# Designing a minibinder for a DUF3606 protein

The binder covers a helical surface of a bacterial DUF3606 domain-containing protein, where small alanines lie among lysines, arginines and other polar side chains.

Target sequence: MSKLTTDEREDIPKSKFALPEERKYPIEDKAHARNAKARAAQQAKAGNLSAADKRKVDAKADQVLKGR

Starting binder, 88 residues: SSARLKRLAEILKPIVPEKKAIIAKLNLSPSDKANYNVYPDTMVEIFENEPGGGDEEEMSDEEILSPTLKDFDSEVEEAKKKAAKAAQ

This is the structural model for those sequences.
């Protein structure tokens, strides 16, 4: 299983996701943060993700990438 | 940097058409086919705009791409499951 299932997703703390309430876009390390930004950009282009949510994903992923 | 980004894009380039071809042959709506995530150009954009010079960590290319490659494989498998249910 390369993608988290719904059950596996609920075992992970909400803070590990860029959209915590939906448990979407894991950002637990820099590799996941980069993937989350790329996935969010594609979903926004497809019309499946709002610009506001894309900005949230970008902001949270950028915090991980900076490593503060 | 650009060199790291270029290598990562080259790794993704042959994978993306392969996965898209599998999804394109399924009995799914065009909207569903578009939503199964196979996305090399947004990875290029992210690496070009990455804050803080992300290449300094020297992670292996496979480690950096692993969540993306797992997502591609999962999306293909989920598309196959959806098409199979529609055929039943």
């Amino acid at each position: 299983m390369s993608k988290l299932t719904t059950d596996e997703r609920e075992d992970i703390p909400k803070s590990k996701f860029a959209l915590p309430e939906e448990r979407k876009y894991p950002i637990e390390d820099k590799a996941h943060a980069r993937n989350a930004k790329a996935r969010a950009a594609q979903q926004a282009k497809a019309g499946n993700l709002s610009a506001a949510d894309k900005r949230k994903v970008d902001a949270k992923a950028d915090q991980v990438l900076k490593g503060r | 940097s650009s060199a790291r980004l270029k290598r990562l894009a080259e790794i993704l380039k042959p994978i993306v058409p392969e996965k898209k071809a599998i999804i394109a042959k399924l009995n799914l709506s065009p909207s569903d086919k578009a939503n199964y995530n196979v996305y090399p150009d947004t990875m290029v954009e992210i690496f070009e705009n990455e804050p803080g010079g992300g290449d300094e960590e020297e992670m292996s290319d496979e480690e950096i791409l692993s969540p993306t490659l797992k997502d591609f494989d999962s999306e293909v498998e989920e598309a196959k499951k959806k098409a199979a249910k529609a055929a039943q």

All structures and outcomes here come from comparing computed predictions, not from measurement. Each variant is made from, and compared with, the best design so far, called the template. Residues belong to the binder unless marked as the target's.

## Helix 2 and its neighbors

Problem: Does mutating glutamate 45 to valine and phenylalanine 47 to asparagine do anything to binding?

Solution: Yes, it weakens predicted binding. In the template, Phe47 rests against target Arg34, while Glu45 only grazes target Lys45. The variant cannot be placed reliably, so lost aromatic packing is only a possible cause.

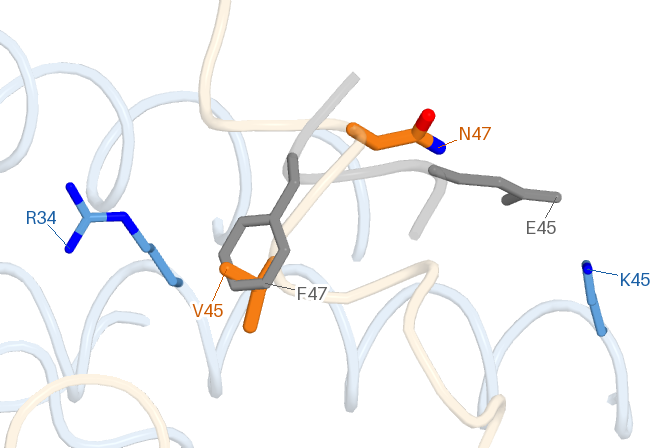
Glutamate 45 to valine and phenylalanine 47 to asparagine, overlaid on the template pose, with old side chains gray, new ones orange, and target Arg34 and Lys45 blue. Dashes in these pictures mark polar contacts in a single prediction; the discussion ignores those that don't recur across predictions.

Problem: What is the binding outcome of lysine 25 to threonine, tyrosine 39 to phenylalanine and threonine 68 to phenylalanine?

Solution: A predicted reduction, with no dependable pose. Tyr39 and Thr68 both hydrogen-bond to target Asn35, and phenylalanine lacks their hydroxyls, which may explain the loss. Lys25, in helix 1, has no stable contact.

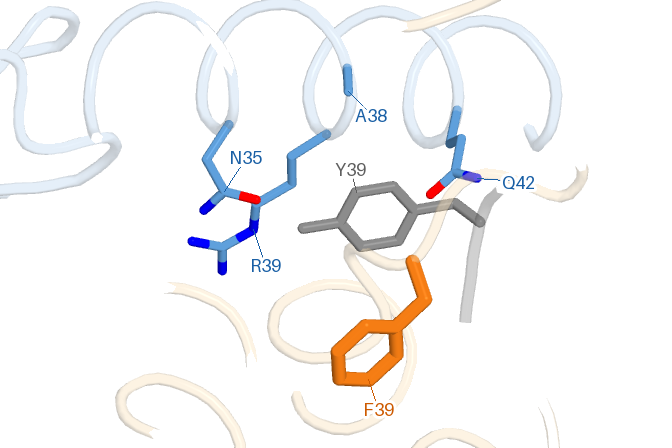
Tyrosine 39 to phenylalanine, with target Asn35, Ala38, Arg39 and Gln42.

Problem: Predict the consequence of alanine 34 to serine, phenylalanine 47 to tyrosine and threonine 68 to tyrosine for target engagement.

Solution: Probably weaker engagement, and the modelled placement is uncertain. Ala34 has no steady partner, but a ring at 68 may fit poorly where threonine bonds to target Asn35.

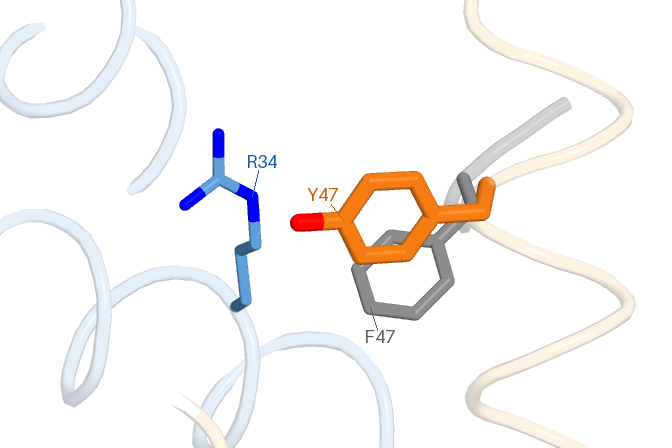
Phenylalanine 47 to tyrosine, with target Arg34.

Problem: Does mutating isoleucine 64 to histidine and lysine 70 to methionine improve binding, or is it a liability?

Solution: It is a predicted liability, leaving no convincing pose. In helix 3, Ile64 merely brushes target Ala31 and Lys70 has no lasting contact, so the contacts offer no explanation.

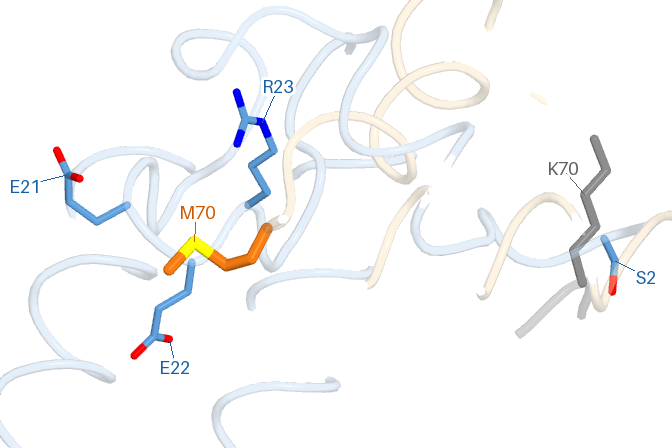
Lysine 70 to methionine, overlaid on the template pose, with target Ser2, Glu21, Glu22 and Arg23.

Problem: Do tyrosine 39 to isoleucine, glutamate 45 to aspartate and glutamate 57 to tyrosine reduce affinity?

Solution: Yes, predicted affinity falls, and the pose becomes uncertain. Both glutamates are peripheral, so the likelier cause is losing Tyr39, with its hydrogen bond and its packing against target Ala38, Arg39 and Gln42.

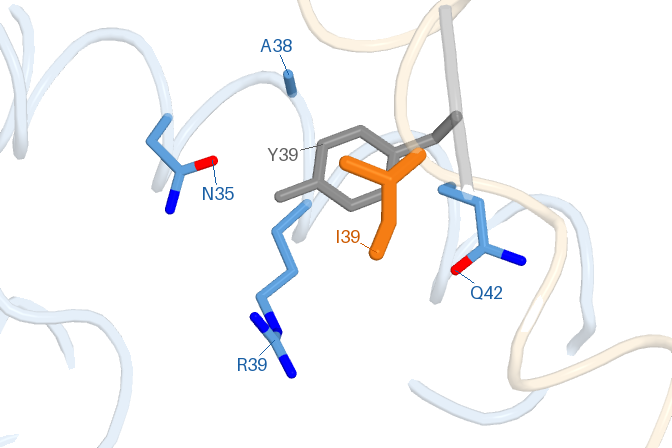
Tyrosine 39 to isoleucine, overlaid on the template pose, with target Asn35, Ala38, Arg39 and Gln42.

## The loop and the interface rim

Problem: Do proline 51 to glutamate, serine 74 to glutamate and alanine 87 to serine affect binding at all?

Solution: Yes, they greatly strengthen predicted binding, and this variant becomes the template. Glu51 grazes target Lys66, position 74 releases target Lys3, and Ser87 has no steady partner. The binder shifts: Val38 meets target Lys45 and Glu75 bonds to target Gln42, while Tyr39 and Thr42 lose some contacts. Added negative charge may suit this basic surface, but no single mutation can be credited.

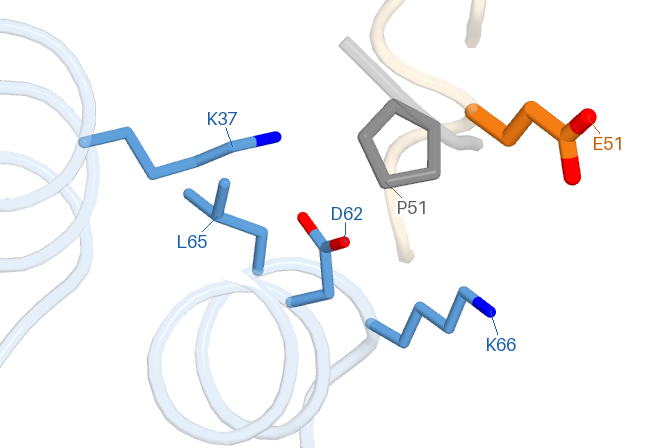
Proline 51 to glutamate, with target Lys37, Asp62, Leu65 and Lys66.

Problem: What happens to binding with glutamate 50 to glutamine and glycine 53 to tryptophan?

Solution: No meaningful shift is predicted, so the template stays. A hydrogen bond from Gln50 replaces the salt bridge to target Arg34, perhaps compensating, while Trp53 only skims the target.

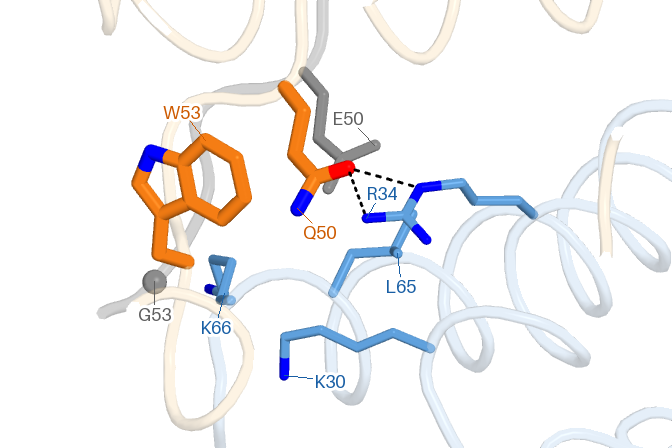
Glutamate 50 to glutamine and glycine 53 to tryptophan, with target Lys30, Arg34, Leu65 and Lys66.

Problem: Predict how proline 40 to phenylalanine and glutamate 51 to aspartate affect engagement.

Solution: Stronger engagement is expected, and both mutations carry forward. Neither new residue holds the target, although the Gly53 backbone gains a hydrogen bond to target Lys30 as Asp55 loses its packing there. Removing proline may steady helix 2.

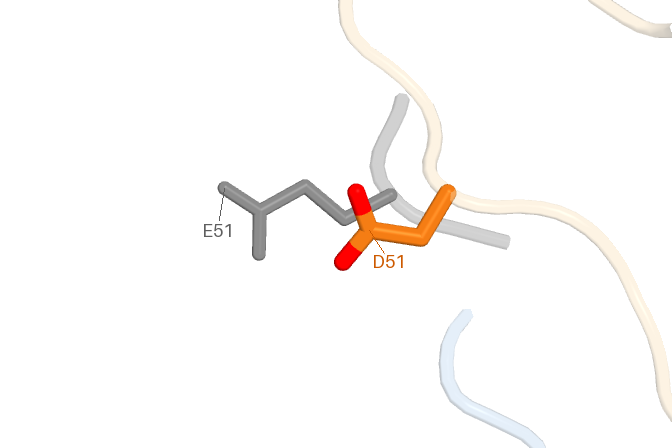
Glutamate 51 to aspartate, with no target residue near enough to draw.

Problem: Do asparagine 35 to serine, valine 38 to methionine, glutamate 56 to aspartate and glutamate 78 to arginine help or hinder binding?

Solution: Neither; they are predicted to be neutral and are not kept. Ser35 retains the backbone hydrogen bond with target Gln42, Met38 still meets target Lys45, and Asp56 pairs with target Lys30 and Arg34. These contacts may offset Arg78 approaching the like-charged target Arg39.

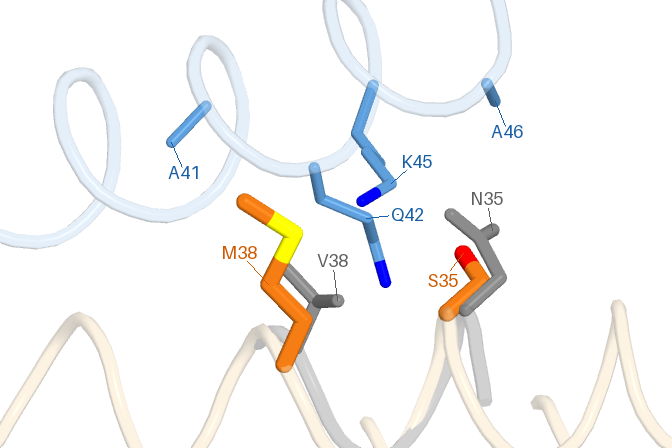
Valine 38 to methionine and asparagine 35 to serine, with target Ala41, Gln42, Lys45 and Ala46.

## The center of the interface

Problem: Do tyrosine 39 to glutamine, isoleucine 46 to tryptophan, glutamate 50 to arginine and glutamate 75 to serine reduce affinity?

Solution: Yes, predicted affinity drops sharply, with no reliable pose. The acids pairing with target Arg34 and Arg39 disappear along with the Tyr39 ring, and tryptophan may crowd the site of Ile46 against target Ala38.

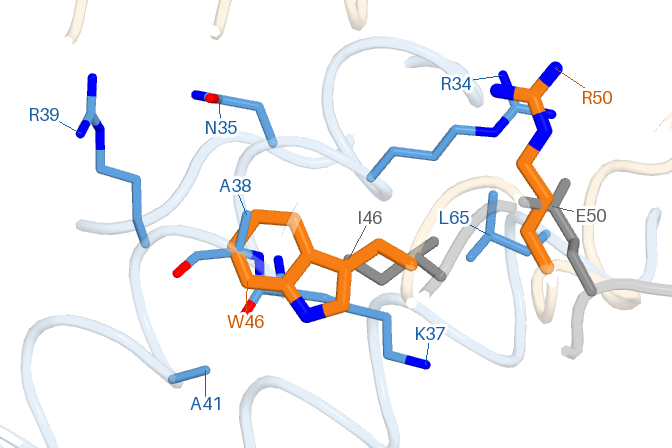
Isoleucine 46 to tryptophan and glutamate 50 to arginine, overlaid on the template pose, with target Arg34, Lys37, Ala38 and Leu65.

Problem: Do asparagine 35 to isoleucine, threonine 42 to tyrosine and glycine 54 to tryptophan do anything to binding?

Solution: Yes, they weaken modelled binding. Tyr42 still covers target Ala38 and Ala41, and Ile35 adds target Ala46, but Gly53, beside the new tryptophan, loses its bond to target Lys30. With other contacts gained, the cause is unclear.

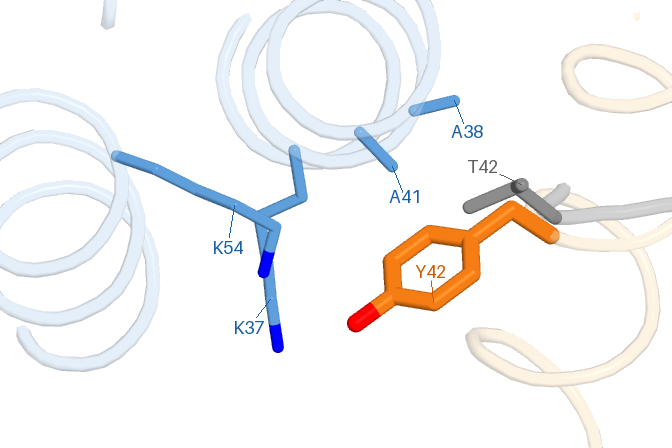
Threonine 42 to tyrosine, with target Lys37, Ala38, Ala41 and Lys54.

Problem: What is the binding outcome of tyrosine 36 to leucine, tyrosine 39 to leucine, glutamate 75 to aspartate and glutamate 78 to tryptophan?

Solution: A large predicted reduction. Leu39 preserves packing but cannot hydrogen-bond to target Asn35, a plausible cause. Asp75 still pairs with target Arg39, trading target Gln42 for target Lys3, while positions 36 and 78 lose only glancing contacts.

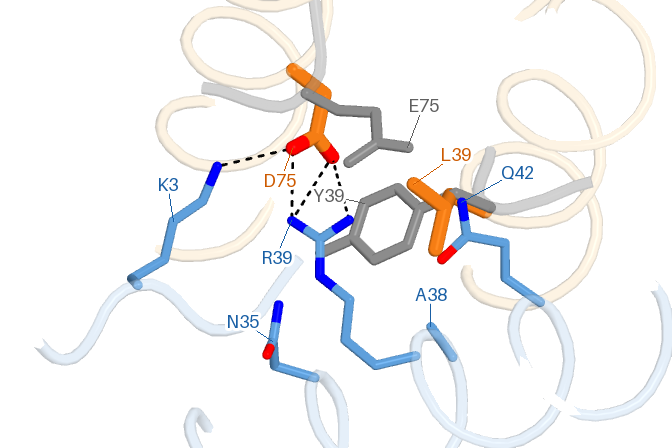
Tyrosine 39 to leucine and glutamate 75 to aspartate, with target Lys3, Asn35, Ala38, Arg39 and Gln42.

Problem: Predict the effect on engagement of tyrosine 39 to methionine, glutamate 50 to leucine, glycine 53 to methionine and glutamate 56 to aspartate.

Solution: Much weaker engagement is expected, with no trustworthy placement. Methionine cannot replace the tyrosine hydroxyl at target Asn35, nor leucine the salt bridge to target Arg34; either may matter.

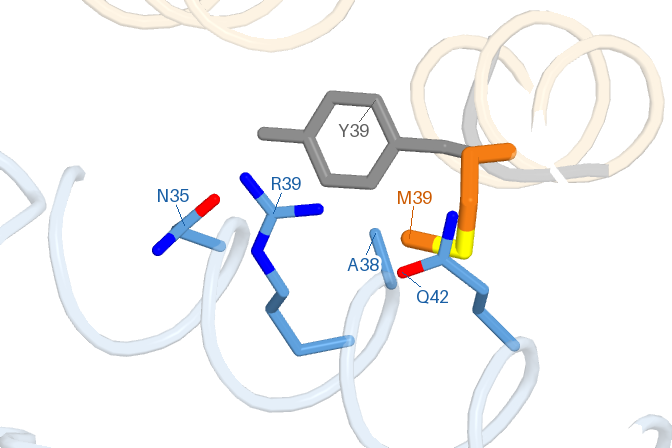
Tyrosine 39 to methionine, overlaid on the template pose, with target Asn35, Ala38, Arg39 and Gln42.

Problem: Are isoleucine 46 to alanine and glutamate 50 to glutamine an improvement or a liability?

Solution: Neither; predicted binding is about the same, and the template stays. Ala46 retains only target Arg34, and Gln50 only target Leu65. Met43 now reaches target Ala38, possibly filling in for isoleucine.

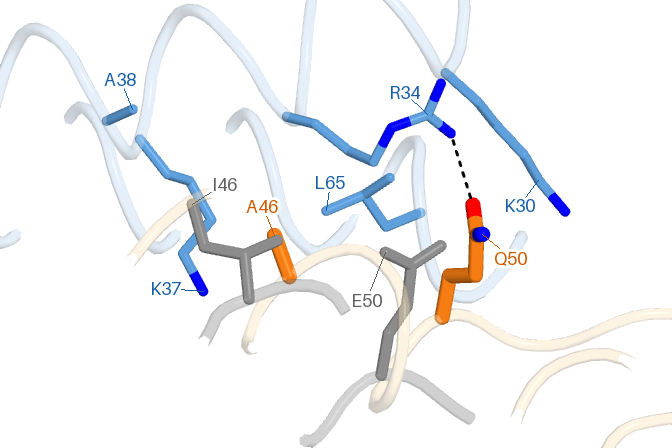
Isoleucine 46 to alanine and glutamate 50 to glutamine, with target Arg34, Lys37, Ala38 and Leu65.

Problem: Do methionine 43 to valine, isoleucine 46 to methionine and isoleucine 64 to leucine lower affinity?

Solution: Yes, computed affinity falls steeply, and the pose is unresolved. Met43 and Ile46 both lie against target Arg34, which Ile64 just brushes. All three positions remain hydrophobic, suggesting that shape matters.

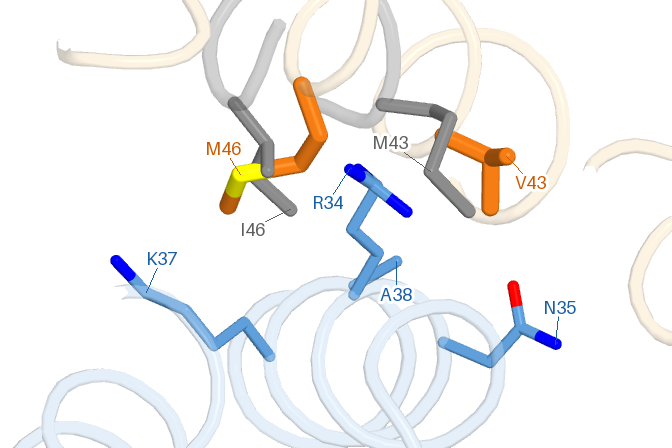
Isoleucine 46 to methionine and methionine 43 to valine, with target Arg34, Asn35, Lys37 and Ala38.

## Helix 3 and the charged contacts

Problem: Do aspartate 51 to glutamate, lysine 70 to serine, aspartate 71 to arginine and glutamate 75 to aspartate change binding at all?

Solution: Yes, they strengthen predicted binding, giving a new template. Where Asp71 hardly reaches target Asn35, the longer Arg71 lies against it and hydrogen-bonds, a plausible but unisolated contribution. Asp75 keeps the salt bridge to target Arg39 but loses target Gln42. Positions 51 and 70 lack steady contacts.

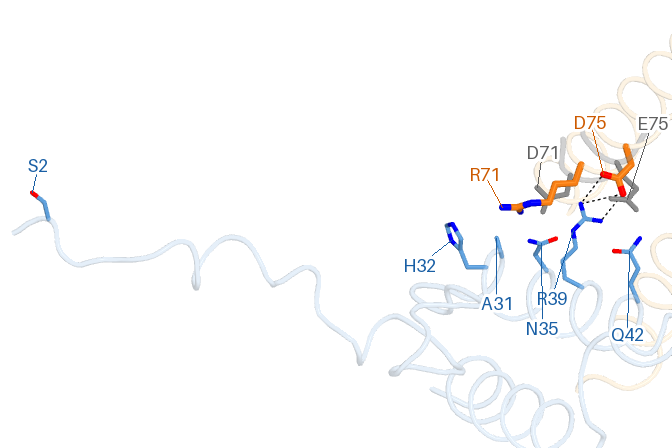
Aspartate 71 to arginine and glutamate 75 to aspartate, with target Asn35, Arg39 and Gln42.

Problem: What happens to binding with methionine 43 to alanine, glutamate 56 to asparagine and aspartate 75 to glutamate?

Solution: A reduction is predicted. Positions 43 and 56 release target Arg34, and Gly53 and Arg71 lose their hydrogen bonds. New links from Asp55 to target Arg34 and Glu75 to target Gln42 apparently fail to compensate.

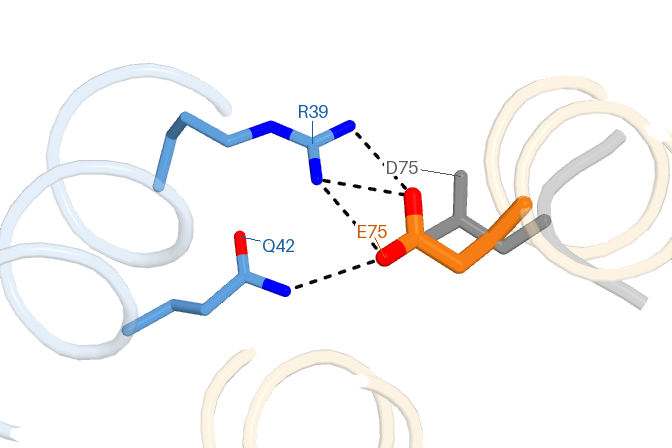
Aspartate 75 to glutamate, with target Arg39 and Gln42.

## The whole interface

The best design is the variant that introduces Arg71, predicted to bind far better than the start. It carries Phe40, Glu51, Ser70, Arg71, Glu74, Asp75 and Ser87.

Final sequence: SSARLKRLAEILKPIVPEKKAIIAKLNLSPSDKANYNVYFDTMVEIFENEEGGGDEEEMSDEEILSPTLSRFDEDVEEAKKKAAKASQ

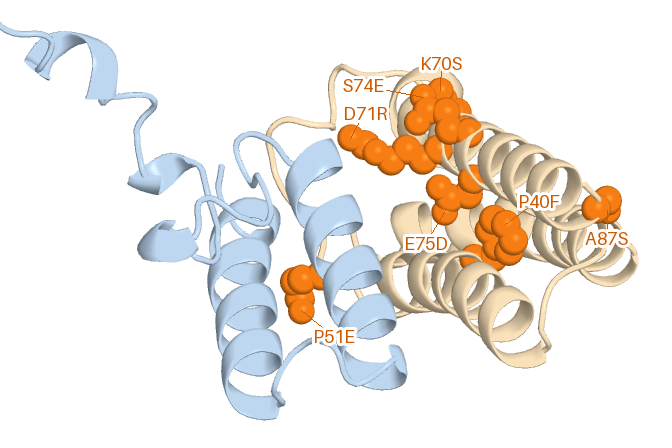
The final complex, with the target pale blue, the binder pale orange and side chains that differ from the start as orange spheres.

The predictions favor tyrosine at 39, combining a hydrogen bond to target Asn35 with packing against target Ala38 and Arg39. Along helix 2, Asn35 and Val38 meet target Gln42, compact Thr42 covers the target's alanines, and hydrophobic Met43, Ile46 and Phe47 surround target Arg34. Around this core, they favor acids at 56 and 75 for target Arg34 and Arg39, the Gly53 backbone near target Lys30, and a long hydrogen-bond donor at 71 for target Asn35.

Alanine at 46 with glutamine at 50 appears tolerable. The predictions argue against replacing Tyr39 or Phe47, shortening Met43, removing the charge at 56 or 75, or placing rings at 42 or 68, though each warning rests on variants with several mutations.